The target is bacterial D,D-heptose 1,7-bisphosphate phosphatase.

Target sequence: MAKKIVFLDRDGTIIEDKIYLNDPEQIHYLDDVFEALQLLHKNGYEFVIVTNQSGIPRGLVQEENLHKIHQIIADDYKKHDVPILGFYYAPHLPDSDHPLRKPDTGMLKAAEADHGPFDYESSWMIGDRMTDVECGHRMGCKSIFLTITEDPKESKFAAAEYETDNLLDAAKFILNS

Starting minibinder sequence: MSEDEEAYFEFLEEFDREMDRLFDEGLEELKRRFGPINPALYFRLAIELAQIFAYLQRALKRRMRRAFEAFQARRRQ

Co-folded model of the target and the binder:
């Protein structure tokens, strides 16, 4: 049976956006993120983290530290009985057109190759940028836009199916859809 | 999408590209001046530069969006 996935942006979605987070000790979880994912997991959803990382080509984020950060996040969620299927990142500049970089769908396709098959119609993308929303839509997911970081919503991309300022509310919306 | 909306989003995309270019130029200058002699200082200044650029881009886009929407609303009245 194909898996129902919640694809999650990292920065501004499950952790504070530190702008080029490079120090594992600076991880700070946003409010209610563990409860939100616990609620979704109890209802048959699995999780994949997908993050654009322009700091890597800029030399401001070391790949070794990125892996340490992702392992810490994975371990913390495991302690809350929420396994993360995988972490995917796109180490490319904003204007690169690289197929891995959101809004392109390469990270989602890589996750499916590793852990699929996925039921995209029953799956969701959640992020704080309109590039996250568009990425989900391109794969056939519904999307939720988070207003946590106060990033501007203006975009030529189609609007998310839901908008909210916290992940627990997003989880509740998904379950009532 | 109206012609005005399309032109507006094109402007914002071009603005983002120019801001990225200016940021990357500033980053290269910090790296040139401080990278060889104090890499830790370079890194701290690079992060401060990145934070200021991100803040200014967000603030500008928000103000521009409000002005654009207010203008469109008045034209409909």
């Amino acid at each position: 049976m194909a898996k129902k996935i919640v694809f999650l942006d990292r920065d501004g979605t499950i952790i504070e956006d530190k702008i080029y987070l490079n120090d594992p000790e600076q991880i700070h979880y946003l409010d209610d993120v563990f409860e939100a994912l616990q609620l979704l997991h109890k209802n048959g959803y699995e999780f994949v983290i997908v993050t654009n990382q322009s700091g890597i080509p800029r030399g401001l984020v070391q790949e070794e530290n990125l892996h340490k950060i992702h392992q810490i996040i994975a371990d913390d969620y495991k302690k809350h009985d929420v396994p993360i299927l995988g972490f995917y990142y796109a180490p490319h500049l904003p204007d690169s057109d690289h197929p891995l970089r959101k809004p392109d769908t390469g990270m989602l396709k890589a996750a499916e190759a590793d852990h699929g098959p996925f039921d995209y119609e029953s799956s969701w993308m959640i992020g704080d940028r309109m590039t996250d929303v568009e990425c989900g839509h391109r794969m056939g997911c519904k999307s939720i836009f988070l207003t946590i970081t106060e990033d501007p919503k203006e975009s030529k991309f189609a609007a998310a199916e839901y908008e909210t300022d916290n992940l627990l509310d997003a989880a509740k919306f998904i379950l009532n859809s | 999408m109206s012609e005005d909306e399309e032109a507006y989003f094109e402007f914002l995309e071009e603005f983002d590209r120019e801001m990225d270019r200016l940021f990357d130029e500033g980053l290269e200058e910090l790296k040139r001046r401080f990278g060889p002699i104090n890499p830790a200082l370079y890194f701290r200044l690079a992060i401060e530069l990145a934070q200021i650029f991100a803040y200014l881009q967000r603030a500008l886009k928000r103000r521009m969006r409000r002005a654009f929407e207010a203008f469109q609303a008045r034209r409909r009245q």

All structures and binding outcomes here are predictions from modeled complexes, not measurements.

## Variant 1

Problem: What does Arg17Ala, in the binder's first helix, do to the starting design?

Solution: Computed binding is essentially unchanged, so the parent stays. Arg17 rests against target Asp95, a contact alanine cannot keep, while binder Glu13 now meets target Lys156. The Asp95 contact appears dispensable.

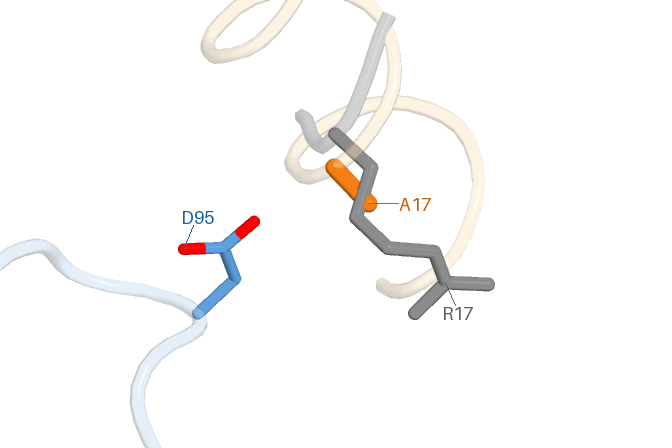
Arg17Ala near target Asp95, with the old side chain gray, the new one orange and target residues blue. The close-ups each come from a single predicted structure, whose polar contacts are dashed; some don't hold up in repeat predictions, and the text doesn't count them.

## Variant 2

Problem: How does Phe9Leu, also in helix 1, fare?

Solution: It makes no appreciable predicted difference and is not kept. Leucine lies against the same target loop as phenylalanine, at Glu154, Ser155 and Lys156, although binder Met1 leaves Lys156. An aromatic ring seems unnecessary here.

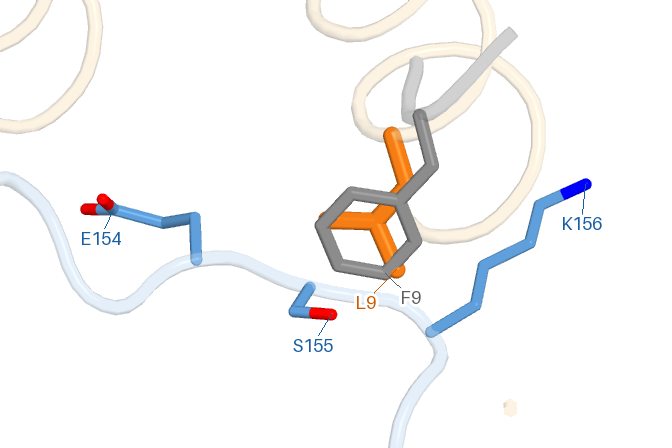
Phe9Leu beside target Glu154, Ser155 and Lys156.

## Variant 3

Problem: What follows from Ala50Gln and Arg58Leu in helix 2?

Solution: The pair is predicted to destabilize the complex and is dropped. Gln50 adds contact with target Ile19 and a hydrogen bond to Tyr20. However, Leu58 only grazes target Thr149, giving up the arginine's salt bridges to Asp17 and Asp151, along with its unfavorable closeness to Arg129. Binder Asp20 also loses its salt bridge to target Arg58. Lost charge pairing may outweigh the gains.

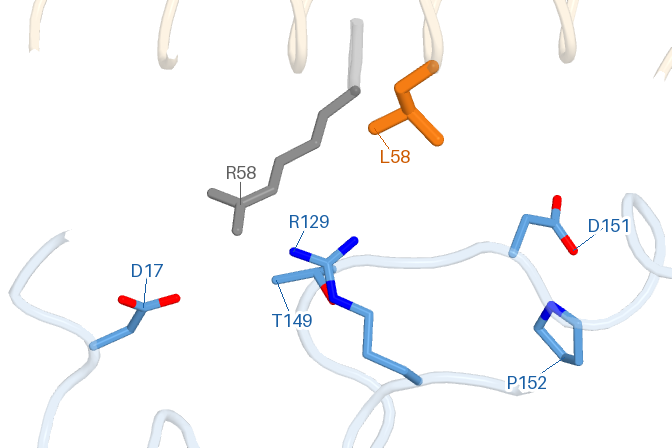
Binder Arg58Leu among target Asp17, Arg129, Thr149 and Asp151.

## Variant 4

Problem: What happens when Phe9Leu is combined with Gln51His in helix 2?

Solution: Computed binding goes up, and this variant becomes the parent. Leu9 preserves the loop contacts. Where Gln51 only brushes target Lys18 and Ile19, the histidine ring settles against Ile19. Since Phe9Leu alone is neutral, His51 probably supplies the gain.

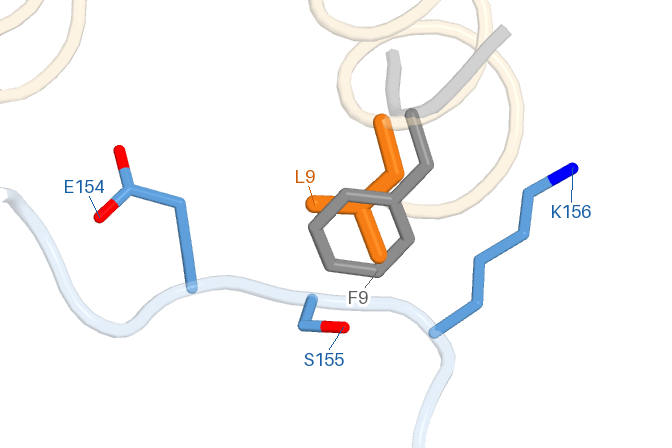
Phe9Leu with target Glu154, Ser155 and Lys156.

## Variant 5

Problem: How does the new parent respond to Leu9Phe and Leu27Phe in helix 1?

Solution: Computed binding falls sharply, and the parent stays. The model cannot place this binder reliably, so its contacts are unknown. In the parent, Leu27 sits against target Arg58 and Leu60. Phe9 is tolerated in the starting design, making crowding by Phe27 the likelier, though unproven, cause.

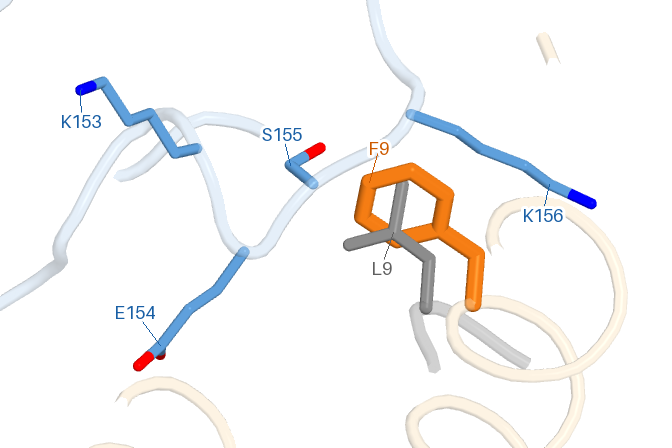
Leu9Phe near the target loop from Lys153 to Lys156.

## Variant 6

Problem: What is the effect of Tyr55Phe in helix 2?

Solution: Removing this hydroxyl is predicted to stabilize the complex, and Phe55 is carried forward. Neither ring makes lasting contact with the target, but binder Ile47 now reaches target Tyr20. The benefit may be indirect, through a shift in how the helix sits.

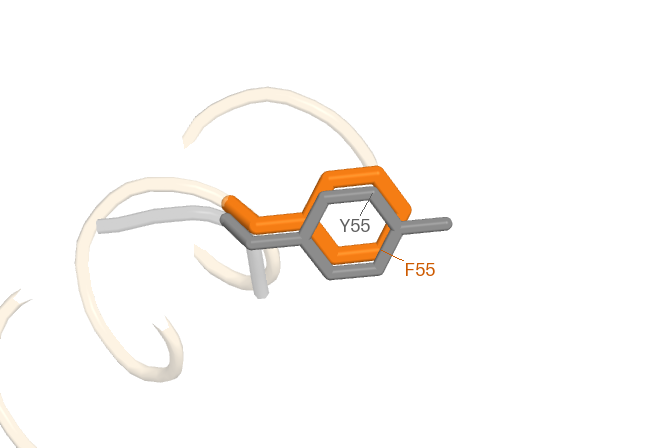
Tyr55Phe, with no target residue close enough to draw.

## Variant 7

Problem: What do Leu9Asp and Arg17Ile do in helix 1?

Solution: They are predicted to destabilize the complex greatly and are discarded. Asp9 keeps only a faint touch on target Lys156, and Ile17 scarcely reaches Asp95. The salt bridge to Lys156 passes from binder Glu10 to Glu13. Given that position 17 tolerates alanine, the likelier problem is a short, charged side chain replacing leucine against the loop.

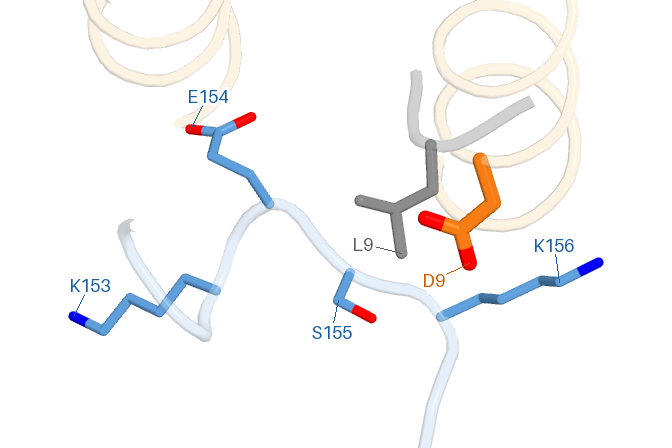
Leu9Asp beside target Lys153, Glu154, Ser155 and Lys156.

## Variant 8

Problem: How do Asp20Glu and Phe23His, in the middle of helix 1, affect the complex?

Solution: Computed binding drops steeply, leaving the parent in place. Glu20 retains the salt bridge to target Arg58 and the contact with Pro94. Phe23 lies against target Tyr20 and Arg58, whereas the more polar His23 merely skims Tyr20. Lost hydrophobic packing is a plausible cause, though the longer acid may contribute.

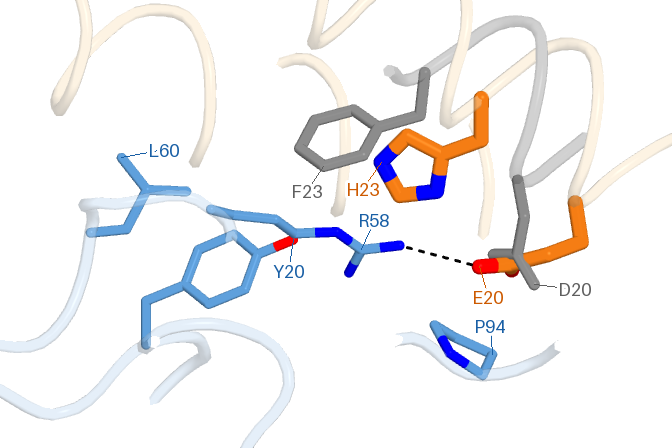
Asp20Glu and Phe23His with target Tyr20, Arg58, Leu60 and Pro94.

## Variant 9

Problem: What comes of Tyr42Gln and Ile47Met in helix 2?

Solution: Together they are predicted to stabilize the complex, giving a new parent. Gln42 abandons the tyrosine's marginal contacts with target Arg58 and Leu60. Met47 keeps the isoleucine's contact with target Tyr20 and extends to Leu60, which binder Leu27 leaves. Binder His51 also gains a hydrogen bond to the backbone of target Lys18. Flexible methionine may suit this hydrophobic patch, but neither replacement is tested alone.

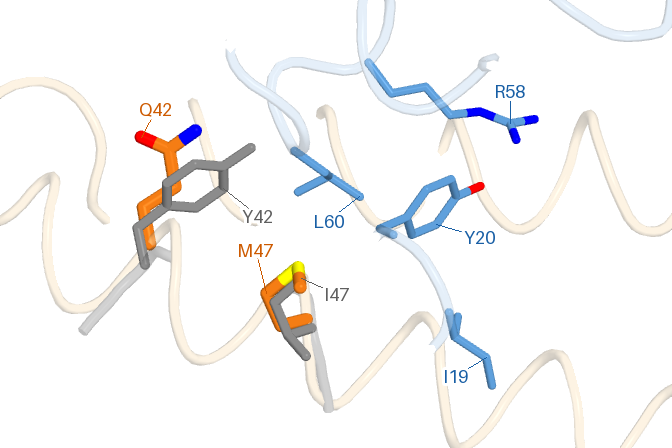
Ile47Met and Tyr42Gln near target Ile19, Tyr20, Arg58 and Leu60.

## Variant 10

Problem: What is the result of Ala50Tyr with Ala54Gly, a turn apart in helix 2?

Solution: A large destabilization is predicted, so neither is kept. Tyr50 touches target Ile19 as well as Tyr20, while Gly54 loses the alanine's light contact with Ile19. Binder Phe23 leaves Tyr20, Met47 trades Leu60 for Ile19, and His51 loses its hydrogen bond. The bulky ring may displace its neighbors, and glycine may weaken the helix.

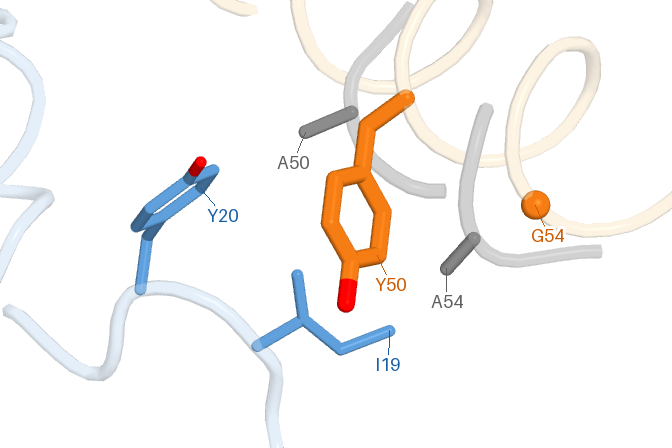
Ala50Tyr and Ala54Gly facing target Ile19 and Tyr20.

## Variant 11

Problem: How do Phe23Leu in helix 1 and Phe43Tyr in helix 2 compare with the parent?

Solution: Computed binding holds about level, and the parent stays. Leu23 keeps target Arg58 but loses Tyr20. Tyr43 still rests on target Leu60 and adds hydrogen bonds to its backbone and to Asn22. Gain and loss may cancel, or both may be minor.

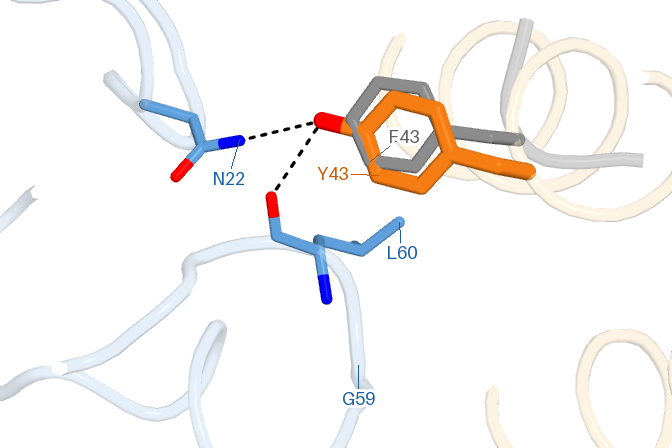
Phe43Tyr with target Asn22, Gly59 and Leu60.

## Variant 12

Problem: What happens with Asp24Phe in helix 1 and Lys61Arg in helix 2?

Solution: Computed binding goes far down, and the variant is set aside. Asp24 forms a salt bridge with target Arg58, whereas Phe24 finds no lasting partner, and binder Asp20 slips off Pro94. Arg61 gains a salt bridge to target Glu154 that the lysine lacks, apparently too little to offset losing the acid.

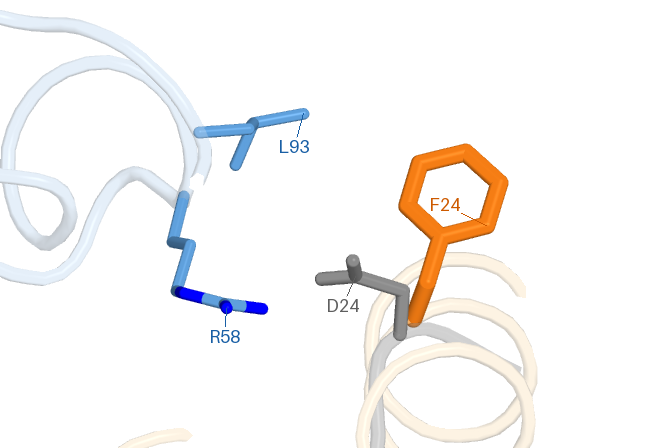
Asp24Phe near target Arg58 and Leu93.

## Variant 13

Problem: What does Arg65Leu, late in helix 2, do?

Solution: It is predicted to destabilize the complex and is not adopted. Leucine touches target Glu154 but cannot reproduce the arginine's salt bridge, and binder Leu12 loses Glu154 too. Although binder Arg58 pairs with target Asp151, the result suggests that Glu154 needs a positive partner here.

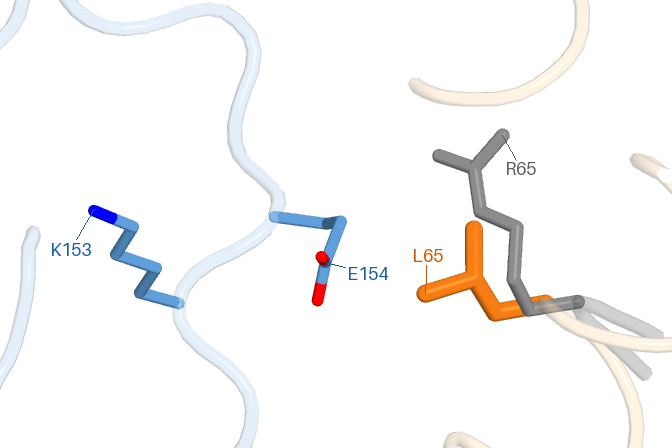
Arg65Leu beside target Lys153 and Glu154.

## Variant 14

Problem: What is the effect of Glu29Ala in helix 1 with Gln57Arg in helix 2?

Solution: Computed binding goes down, so the parent remains. Neither position holds the target before or after. Binder Lys61 gains target Pro152 and His51 loses its hydrogen bond to Lys18, but the contacts offer no clear explanation.

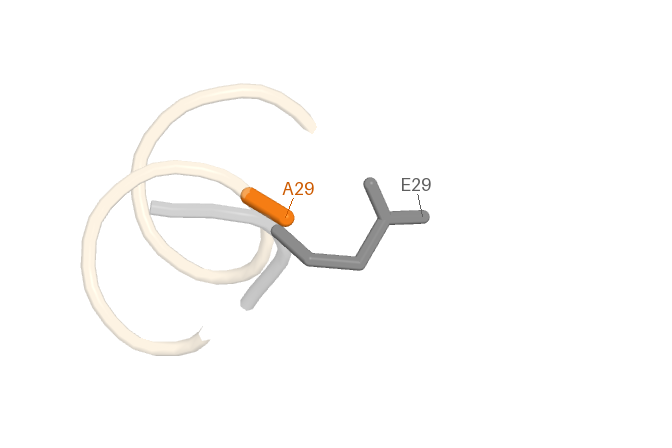
Glu29Ala, with no target residue near enough to show.

## Variant 15

Problem: How does Phe43Met in helix 2 fare?

Solution: The complex is predicted to be about as stable as before, and Phe43 stays. Methionine covers target Leu60 just as phenylalanine does, suggesting that hydrophobic bulk matters more than aromaticity.

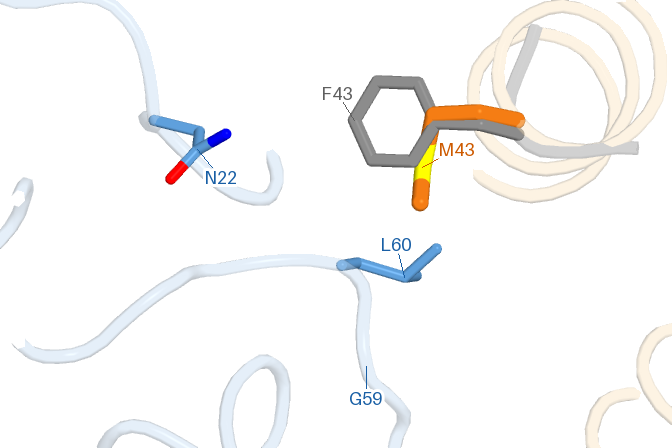
Phe43Met near target Asn22, Gly59 and Leu60.

## Variant 16

Problem: What follows from Leu9Glu and Asp24Asn in helix 1?

Solution: The prediction is a strongly destabilized complex, and both are dropped. Glu9 keeps target Ser155 and Lys156 but leaves Glu154, perhaps through charge repulsion, and binder Arg65 loses its salt bridge there. Neutral Asn24 offers target Arg58 a hydrogen bond in place of a salt bridge. Either change could be responsible.

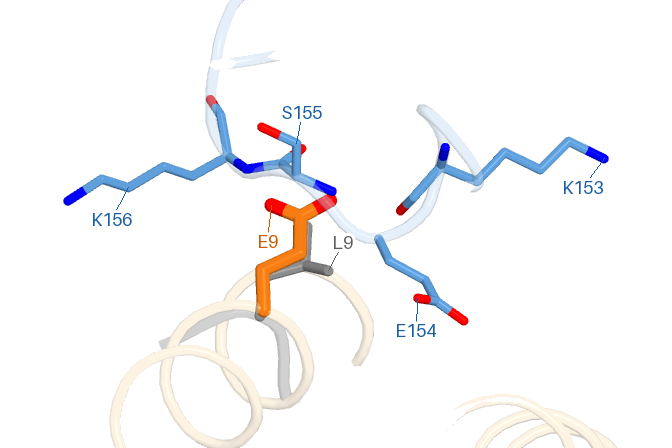
Leu9Glu at the target loop from Lys153 to Lys156.

## Variant 17

Problem: What do Tyr8Trp in helix 1 and His51Asp in helix 2 do?

Solution: Computed binding declines markedly, and the parent stands. Trp8 loses only the tyrosine's slight contact with target Glu154. Asp51 hardly reaches target Ile19 and, lacking a side-chain donor, forfeits the hydrogen bond to the Lys18 backbone. Losing histidine is probably the larger cost.

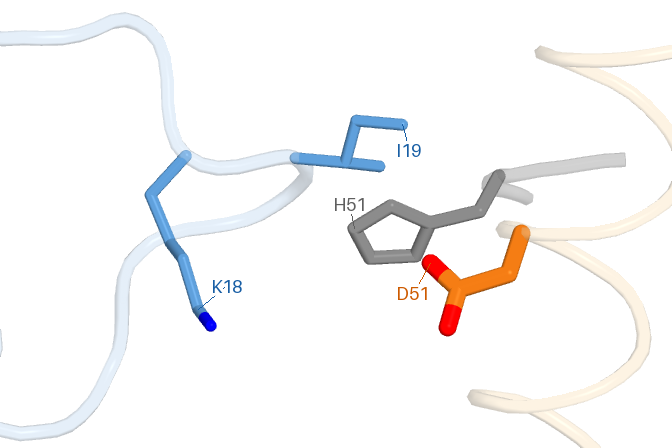
His51Asp beside target Lys18 and Ile19.

## The final design

Variant 9 is the best overall, carrying Phe9Leu, Tyr42Gln, Ile47Met, Gln51His and Tyr55Phe. Its computed binding is far above the starting design's, and its interface is modeled with confidence.

Final sequence: MSEDEEAYLEFLEEFDREMDRLFDEGLEELKRRFGPINPALQFRLAMELAHIFAFLQRALKRRMRRAFEAFQARRRQ

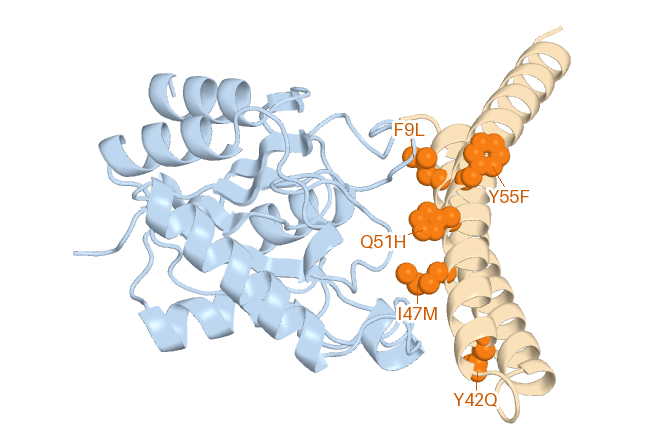
The final complex, with the target pale blue, the binder pale orange and side chains that differ from the start as orange spheres.

## What this target wants

Around target Tyr20, Arg58 and Leu60, the predictions favor hydrophobic binder side chains: Phe23, Leu27, Met47, and phenylalanine or methionine at 43, beside a small Ala50. They also favor His51 against target Ile19 and the Lys18 backbone, acidic Asp20 and Asp24 facing target Arg58, and Phe55 just outside the interface.

At the target loop from Glu154 to Lys156, they favor leucine or phenylalanine at binder position 9, flanked by Leu12 and Glu13, with Arg65 pairing with Glu154 and Glu10 with Lys156.

The clearest thing to avoid is losing the charge at binder position 65. Evidence from paired replacements also argues against acids at 9 or 51, histidine at 23, extra bulk at 27 or 50, glycine at 54, and uncharged residues at 24 or 58.